# Designing a nanobody against a DUF5348 domain

The target was a DUF5348 domain-containing protein from Virgibacillus siamensis.

Target sequence: MTEGVMTYEYDRDAWVVEINGYQYTLFCGESFELIVGQRNIPSRLELGENWYIVMEGNVPFDLRISNVYHIYI

Starting nanobody, numbered sequentially along the chain: EVQLQASGGGLVQAGGSLRLSCAASGRTEDIIRWAWFRQAPGKEREFVTAIQVYSSYKSYTDSVKGRFTISRDNAKNTVYLEMNSLKPEDTAVYYCATRNRSSDGYSAFNRNTRYWGQGTQVTVSS

Modelled complex:
Amino acid sequence: MTEGVMTYEYDRDAWVVEINGYQYTLFCGESFELIVGQRNIPSRLELGENWYIVMEGNVPFDLRISNVYHIYI
Amino acid sequence: EVQLQASGGGLVQAGGSLRLSCAASGRTEDIIRWAWFRQAPGKEREFVTAIQVYSSYKSYTDSVKGRFTISRDNAKNTVYLEMNSLKPEDTAVYYCATRNRSSDGYSAFNRNTRYWGQGTQVTVSS
């Protein structure tokens, strides 16, 4: 697993992950770990009314398309 | 700069089927996502389903999974909602909506603009 930076691309309506200078598109249903402080939270990307993730324990969390998120994937 | 026209609503008995259509005109090349929402009397508008233009990924709210199917026809700039096994709780005004990329084209950080169509009534009797 590698640390990456997850950002939203408005023109494609997609989240992309930059890892070591390469960009990868993250698709709905794909899993990763959200980095919050020293915790790595198993999460899955989903789309509903808004972009959101489902964190461990079936906990939904809406993403802000202007935010940057740090993940392991 | 997008106009949306939804149609196909009506009265149907429980267990029946309906197909809704939503046709877009104007700057349809800017559409990045299509969606259906619904609003029952006295309730807030709720998300039903969406389809992404780039990936063709389809998302459904839990209460309609397995019963509703979204599809699109790019040549006609139209999306459809096929509703099967309808229940009285599906009774609502159904709205078509889009999210569009910014028309100025200058910034990847521009906000996506959402457009709404007029609603079409779906009534499911027991």

Every structure and every effect on binding described here came from computation, not experiment.

## Design 1

The binder received phenylalanine in place of Arg99 and leucine in place of Asn112, both in CDR3. Arg99 had only grazed the target's Asn50, while Asn112 had hydrogen-bonded to its Tyr8.

Predicted binding improved over the starting design, and the pair became the running best. Leu112 settled against the target's Tyr10 and Ile65, whereas Phe99 merely brushed Glu49. Covering that hydrophobic patch plausibly outweighed the lost polar contacts, though neither change was tested alone.

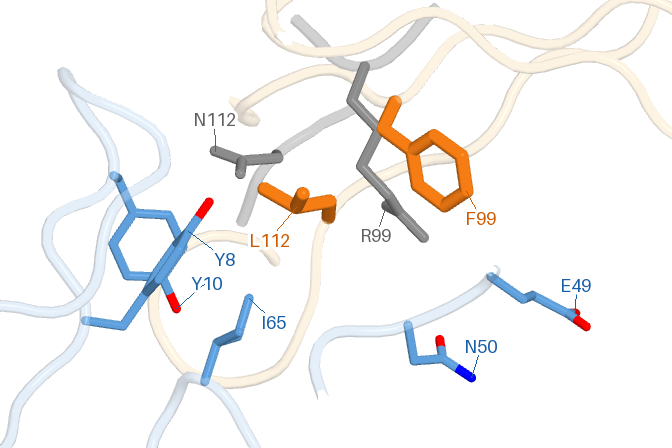
Leucine in place of Asn112 and phenylalanine in place of Arg99 near the target's Tyr8, Tyr10, Glu49, Asn50 and Ile65, with old side chains gray, new ones orange and target residues blue. The close-ups each come from a single predicted structure, whose polar contacts are dashed; a bond that most other predictions lack is treated as absent in the text.

## Design 2

Next came phenylalanine in place of Ile32 in CDR1 and leucine in place of Tyr54 in CDR2. Ile32 had rested on the target's Asp13, and Tyr54 on its Asp11 and Arg12.

The computed effect on binding was strongly unfavorable, and both changes were dropped. Phe32 still met Asp13 and Leu54 met Arg12, but the binder's Leu112 left the target's Tyr10 and its Tyr57 left Leu47. A bulky ring may have disturbed the fit.

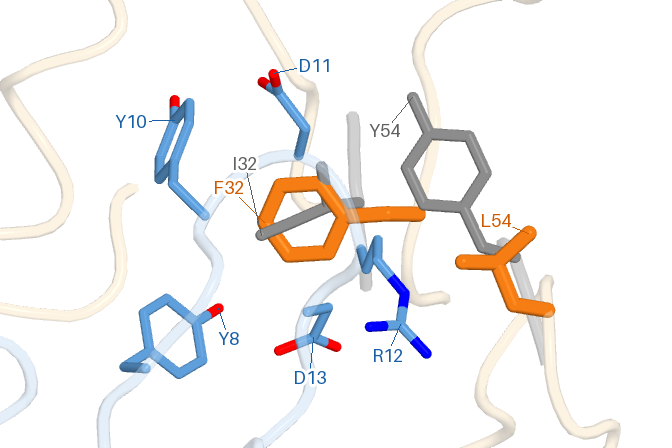
Phenylalanine in place of Ile32 and leucine in place of Tyr54, by the target's Asp11, Arg12 and Asp13.

## Design 3

Leucine in place of Tyr54 was now paired with methionine in place of Ile32, again replacing the side chains on the target's Asp11, Arg12 and Asp13.

This design probably bound about as well as the running best, which stayed. Met32 touched both Arg12 and Asp13. Since designs 2 and 3 differed only at position 32, phenylalanine was the likely culprit before; a flexible chain apparently fitted where a rigid ring did not.

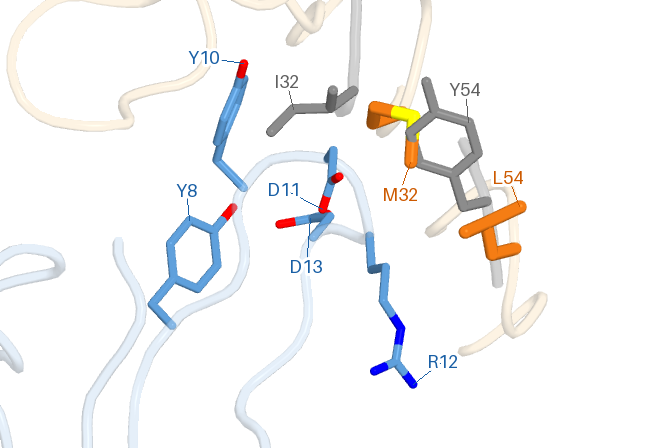
Methionine in place of Ile32 and leucine in place of Tyr54, by the target's Asp11, Arg12 and Asp13.

## Design 4

The changes were aspartate in place of Ser59 in CDR2 and leucine in place of Arg111 in CDR3. Ser59 had lain against the target's Leu47 and hydrogen-bonded to its backbone; Arg111 had only skimmed the target's Tyr10 and Ile65.

Predicted binding went down sharply, and the pair was discarded. No reliable complex emerged. A negative charge beside a leucine could be costly, but the two changes could not be separated.

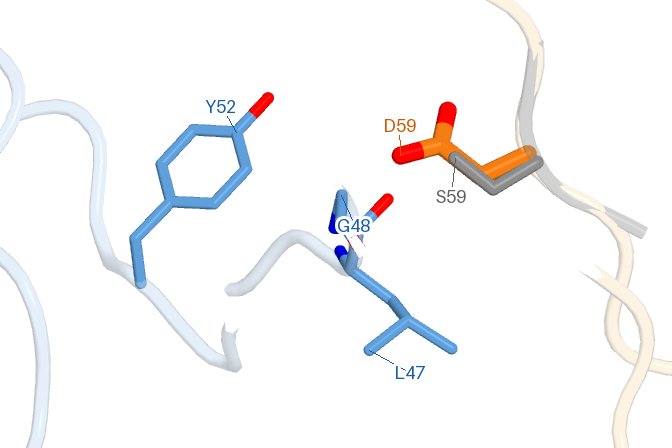
Aspartate in place of Ser59, overlaid on the earlier pose near the target's Leu47, Gly48 and Tyr52.

## Design 5

This design had tyrosine in place of Arg33 in CDR1 and leucine in place of Phe109 in CDR3. Arg33 had formed a salt bridge with the target's Asp13 and leaned on Leu47. Phe109 had made glancing contact with the target's Tyr10 and Ser66.

The model expected greatly diminished binding and could not place the nanobody with confidence. Neither change was kept. Losing the charge opposite Asp13 was the natural suspect, although Leu109 may have contributed.

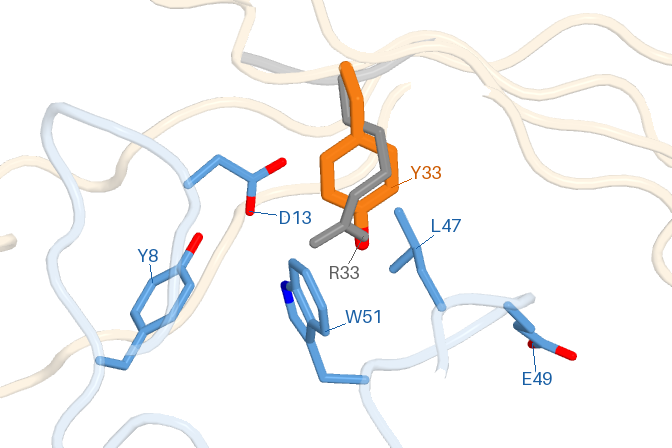
Tyrosine in place of Arg33, overlaid on the earlier pose near the target's Asp13, Leu47 and Glu49.

## Design 6

The single change was tyrosine in place of Thr113, a CDR3 residue with no consistent target contact.

Predicted affinity was higher, making this the running best. Tyr113 lay against the target's Glu49 and hydrogen-bonded to its backbone. The binder's Phe99 also reached the target's Ile65, and its Arg101 formed a salt bridge with Asp11, while some packing on Leu47 and Trp51 was lost. The gain may have come from the longer reach or from CDR3 settling differently.

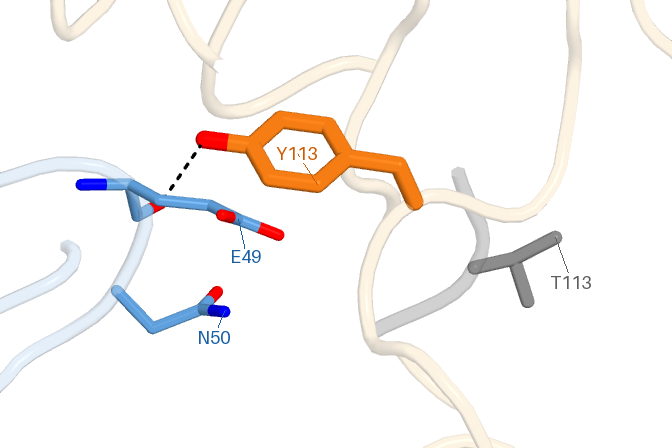
Tyrosine in place of Thr113, beside the target's Glu49 and Asn50.

## Design 7

Valine went in place of Arg33, which by now both paired with the target's Asp13 and hydrogen-bonded to the backbone of its Glu49.

Modelled binding deteriorated severely, with no credible pose, so arginine stayed. This change stood alone, and it suggested that the interface depended on a long, positively charged side chain here. Valine could supply neither polar interaction.

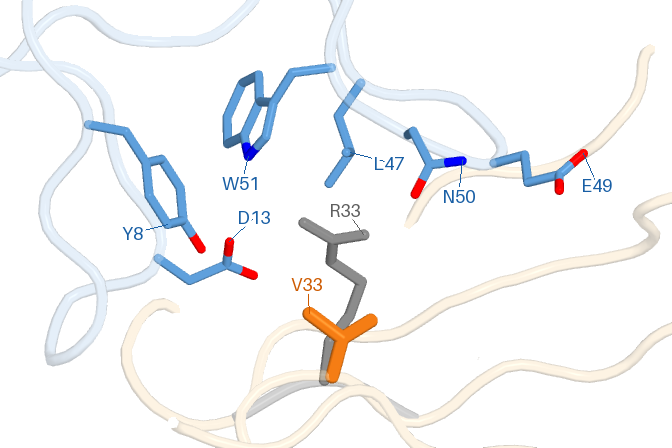
Valine in place of Arg33, overlaid on the earlier pose near the target's Asp13, Leu47 and Glu49.

## Design 8

Glycine in place of Tyr57 in CDR2 accompanied isoleucine in place of Tyr113. Tyr57 had covered the target's Cys28 and Leu47, and Tyr113 had held its Glu49.

The predicted effect was very unfavorable, and the running best stood. The pose shifted, and neither new residue kept a steady hold on the target. Removing two rings at once probably cost too much packing, but their shares were unknown.

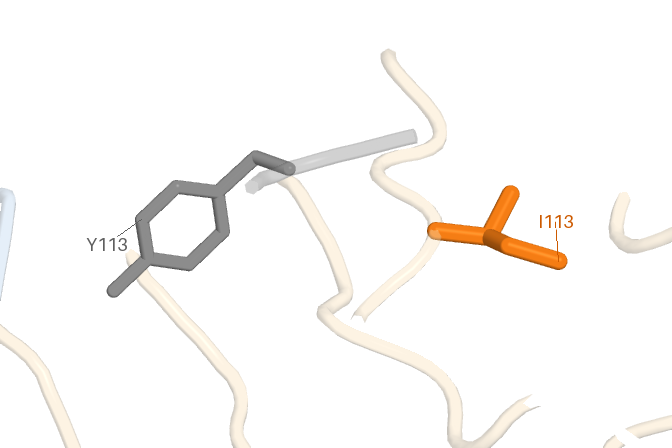
Isoleucine in place of Tyr113, with the old binder overlaid on the new pose and no target residue near enough to draw.

## Design 9

The binder took tryptophan in place of Tyr57 and leucine in place of Phe99. Tyr57 had contacted the target's Cys28 and Leu47, and Phe99 its Tyr10 and Ile65.

Relative to the running best, this design probably bound much worse, and it was set aside. Without a trustworthy pose, the cause remained open: tryptophan may have been too large, or leucine too small.

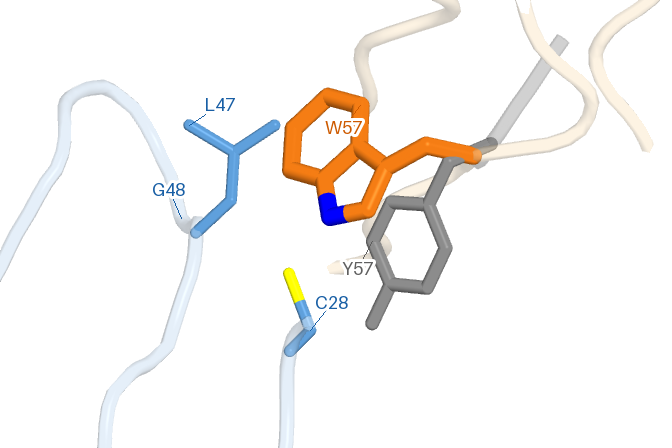
Tryptophan in place of Tyr57, overlaid on the earlier pose near the target's Cys28, Leu47 and Gly48.

## Design 10

Here the changes were isoleucine in place of Gln52 in CDR2 and glycine in place of Tyr106 in CDR3. Gln52 had touched the target's Leu47 and hydrogen-bonded to both the side chain and backbone of Asp13. Tyr106 had no lasting target contact.

Predicted binding went up, and both changes were carried forward. Ile52 nestled against Asp13, Leu47 and the target's Trp51, while Gly106 stayed clear. Hydrophobic packing apparently suited this spot better than hydrogen bonds, though glycine might also have helped by freeing the loop.

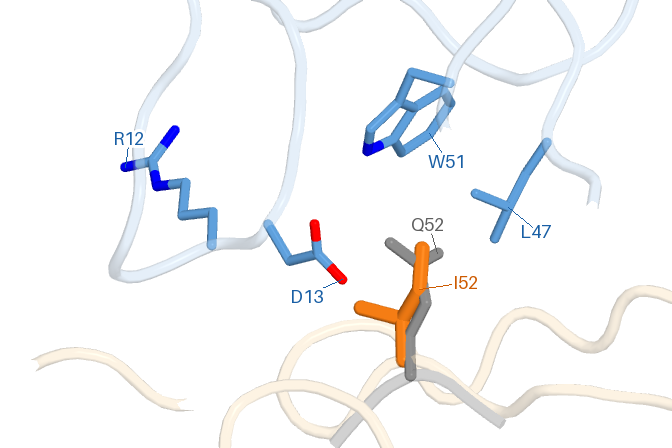
Isoleucine in place of Gln52, among the target's Asp13, Leu47 and Trp51.

## Design 11

Arginine was tried in place of Tyr113, whose contacts had been packing and a backbone hydrogen bond with the target's Glu49.

The model expected improved binding, and this became the running best. Arg113 itself made no stable target contact. Instead the pose shifted: the binder's Phe109 and the backbone of its Asn110 engaged the target's Tyr10, and its Arg33 regained Leu47. The benefit seemed indirect, perhaps through loop placement or attraction to an acidic surface.

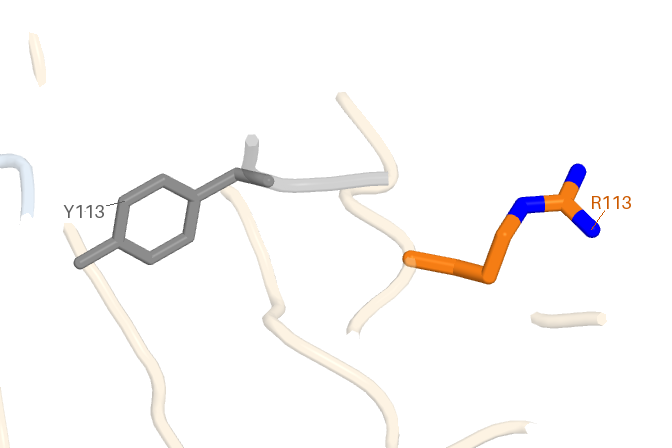
Arginine in place of Tyr113, with the old binder overlaid on the new pose and no target residue near enough to draw.

## Design 12

This design combined phenylalanine in place of Arg33 with asparagine in place of Ser59. Both old residues had touched the target's Leu47, with Ser59 bonding to its backbone and Arg33 also pairing with Asp13.

Computed affinity was far lower, no dependable pose was found, and the pair was rejected. As in designs 5 and 7, losing arginine could explain the result, leaving the effect of Asn59 uncertain.

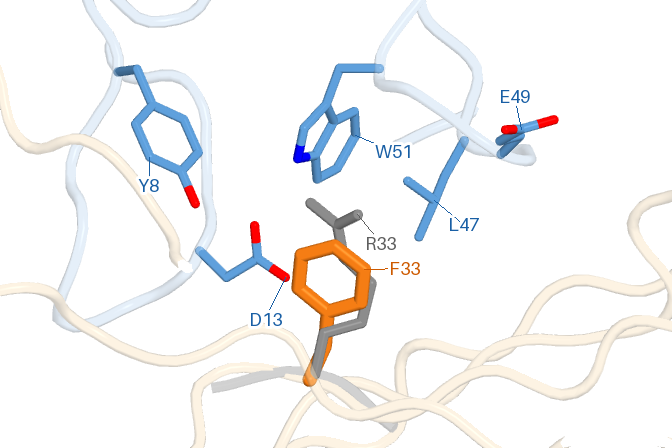
Phenylalanine in place of Arg33, overlaid on the earlier pose near the target's Asp13, Leu47 and Glu49.

## Design 13

The only change was alanine in place of Tyr54, which had rested on the target's Arg12.

Predicted binding held steady, and the running best was retained. Even Ala54 touched Arg12, so the aromatic ring seemed to add little.

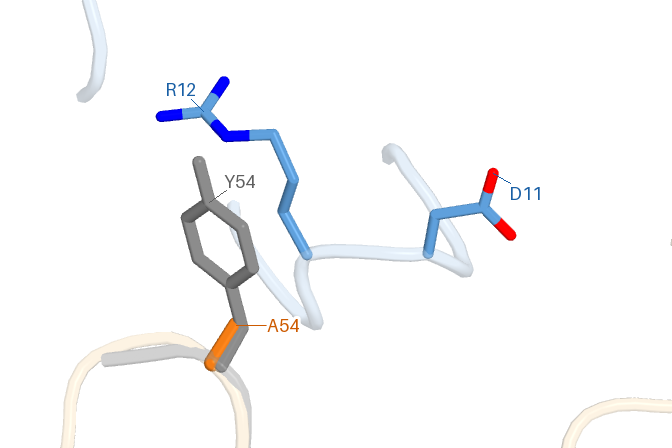
Alanine in place of Tyr54, beside the target's Asp11 and Arg12.

## Design 14

Phenylalanine in place of Tyr54 came with valine in place of Leu112. Tyr54 had contacted the target's Arg12, and Leu112 its Tyr10 and Ile65.

The modelled effect on binding was neutral, and neither change was adopted. Phe54 stayed on Arg12, while Val112 kept both of leucine's partners and added the target's Tyr8. That patch apparently accepted either aliphatic side chain.

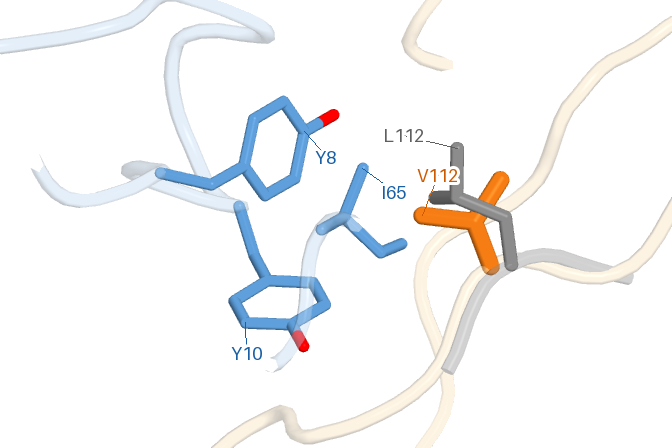
Valine in place of Leu112, against the target's Tyr8, Tyr10 and Ile65.

## Design 15

Phenylalanine went in place of Ile52, which had sat against the target's Asp13, Leu47 and Trp51.

This design probably bound far worse than the running best, so isoleucine remained. Phe52 touched the same residues, but the pose moved. The binder's Tyr57 lost the target's Cys28, and its Ser59 lost the hydrogen bond to Leu47. The ring was probably too bulky, and new framework contacts did not compensate.

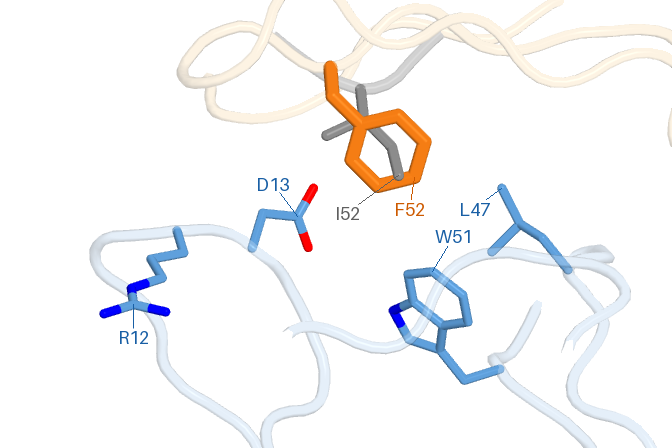
Phenylalanine in place of Ile52, among the target's Asp13, Leu47 and Trp51.

## Design 16

The binder received lysine in place of Ile32 and lysine in place of Arg114 in CDR3. Ile32 had lain on the target's Asp13, and Arg114 had formed a salt bridge with its Glu49.

Predicted binding fell steeply, and both changes were dropped. Lys114 preserved the bridge, while Lys32 turned to the target's Asp11 and bonded to its backbone. The binder's Phe109 and Asn110 released the target's Tyr10, and its Leu112 left Ile65. That weakened CDR3 grip may explain the loss, though either lysine could have caused it.

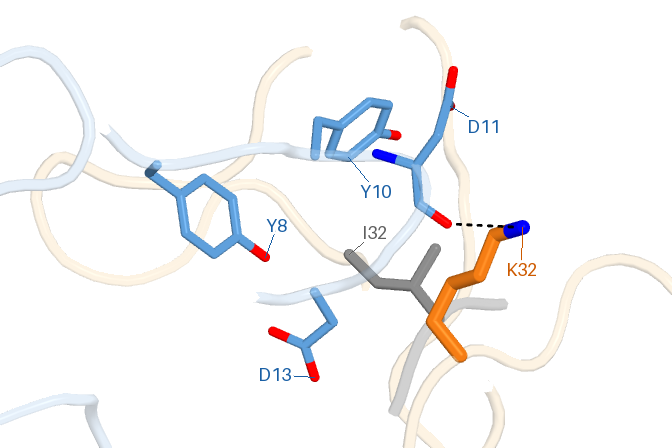
Lysine in place of Ile32, near the target's Tyr10, Asp11 and Asp13.

## Design 17

Valine in place of Ile52 was paired with alanine in place of Arg114. Ile52 had touched the target's Asp13, Leu47 and Trp51, and Arg114 had paired with its Glu49.

The model expected diminished binding, so the running best stood. Val52 reached only Asp13, Ala114 made no steady contact, and the binder's Phe109 left the target's Tyr10. Either the reduced packing or the missing salt bridge could have been responsible.

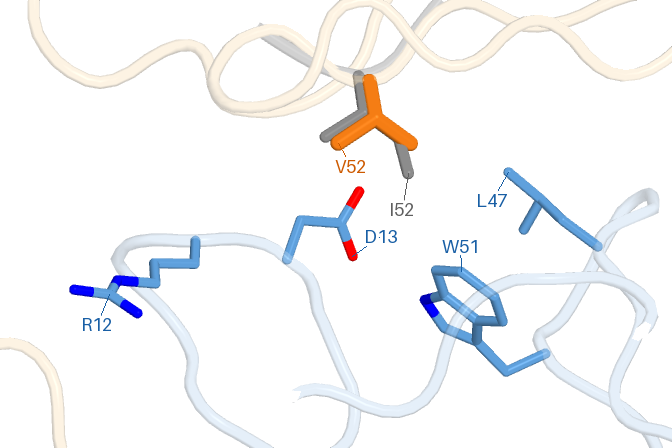
Valine in place of Ile52, near the target's Asp13, Leu47 and Trp51.

## Design 18

Valine in place of Ile52 was combined with histidine in place of Tyr54. Ile52 had met the target's Asp13, Leu47 and Trp51, and Tyr54 its Arg12.

Predicted affinity was similar, and the running best was unchanged. Val52 again reached only Asp13, His54 stayed on Arg12, and the binder's Tyr57 picked up Leu47. With valine tolerated here, Ala114 became the likelier cause of the loss in design 17.

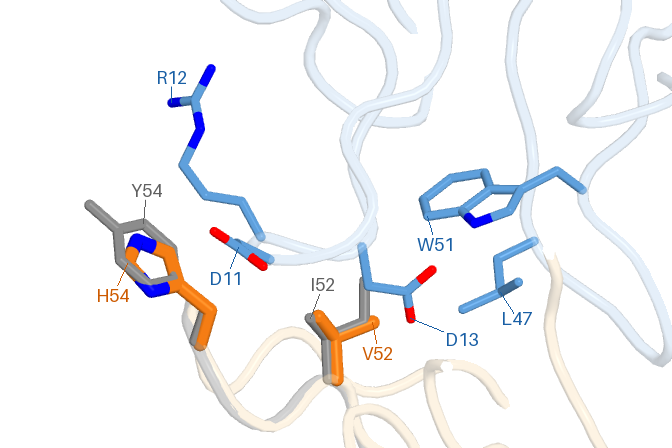
Valine in place of Ile52 and histidine in place of Tyr54, near the target's Arg12, Asp13, Leu47 and Trp51.

## The best design and what the target favored

Design 11 was the best overall, with a confidently modelled interface and far better predicted binding than the start. It carried Ile52, Phe99, Gly106, Leu112 and Arg113.

Final sequence: EVQLQASGGGLVQAGGSLRLSCAASGRTEDIIRWAWFRQAPGKEREFVTAIIVYSSYKSYTDSVKGRFTISRDNAKNTVYLEMNSLKPEDTAVYYCATFNRSSDGGSAFNRLRRYWGQGTQVTVSS

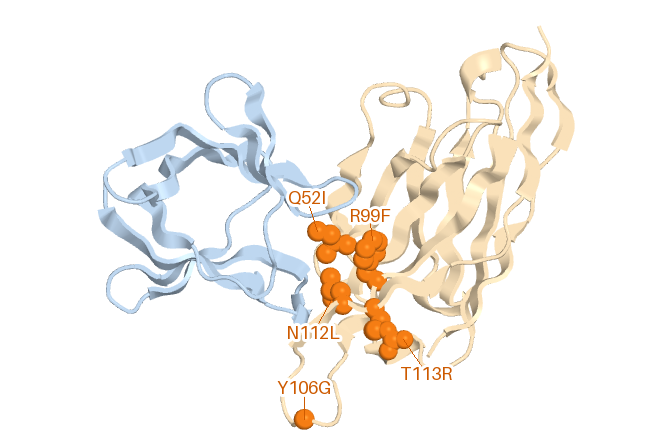
The final complex, with the target pale blue, the binder pale orange and side chains that differ from the start as orange spheres.

The predictions favored positive charges opposite the target's acidic residues: the binder's Arg33 at Asp13 above all, probably Arg114 at Glu49, and, untested, Arg101 at Asp11. They also favored hydrophobic packing, with isoleucine or valine at binder position 52, near the target's Leu47 and Trp51, and leucine or valine at 112, on its Tyr10 and Ile65. Binder residues 109 to 111 also held Tyr10, partly through backbone hydrogen bonds, while framework Phe37 and Phe47 rested on the target's Glu49.

Binder position 54 tolerated varied side chains, and 113 did best as arginine without steady contact. Tyr57 and Ser59 seemed worth keeping, although they were only changed alongside other residues. The predictions argued most clearly against phenylalanine at binder position 32 or 52, and against giving up Arg33.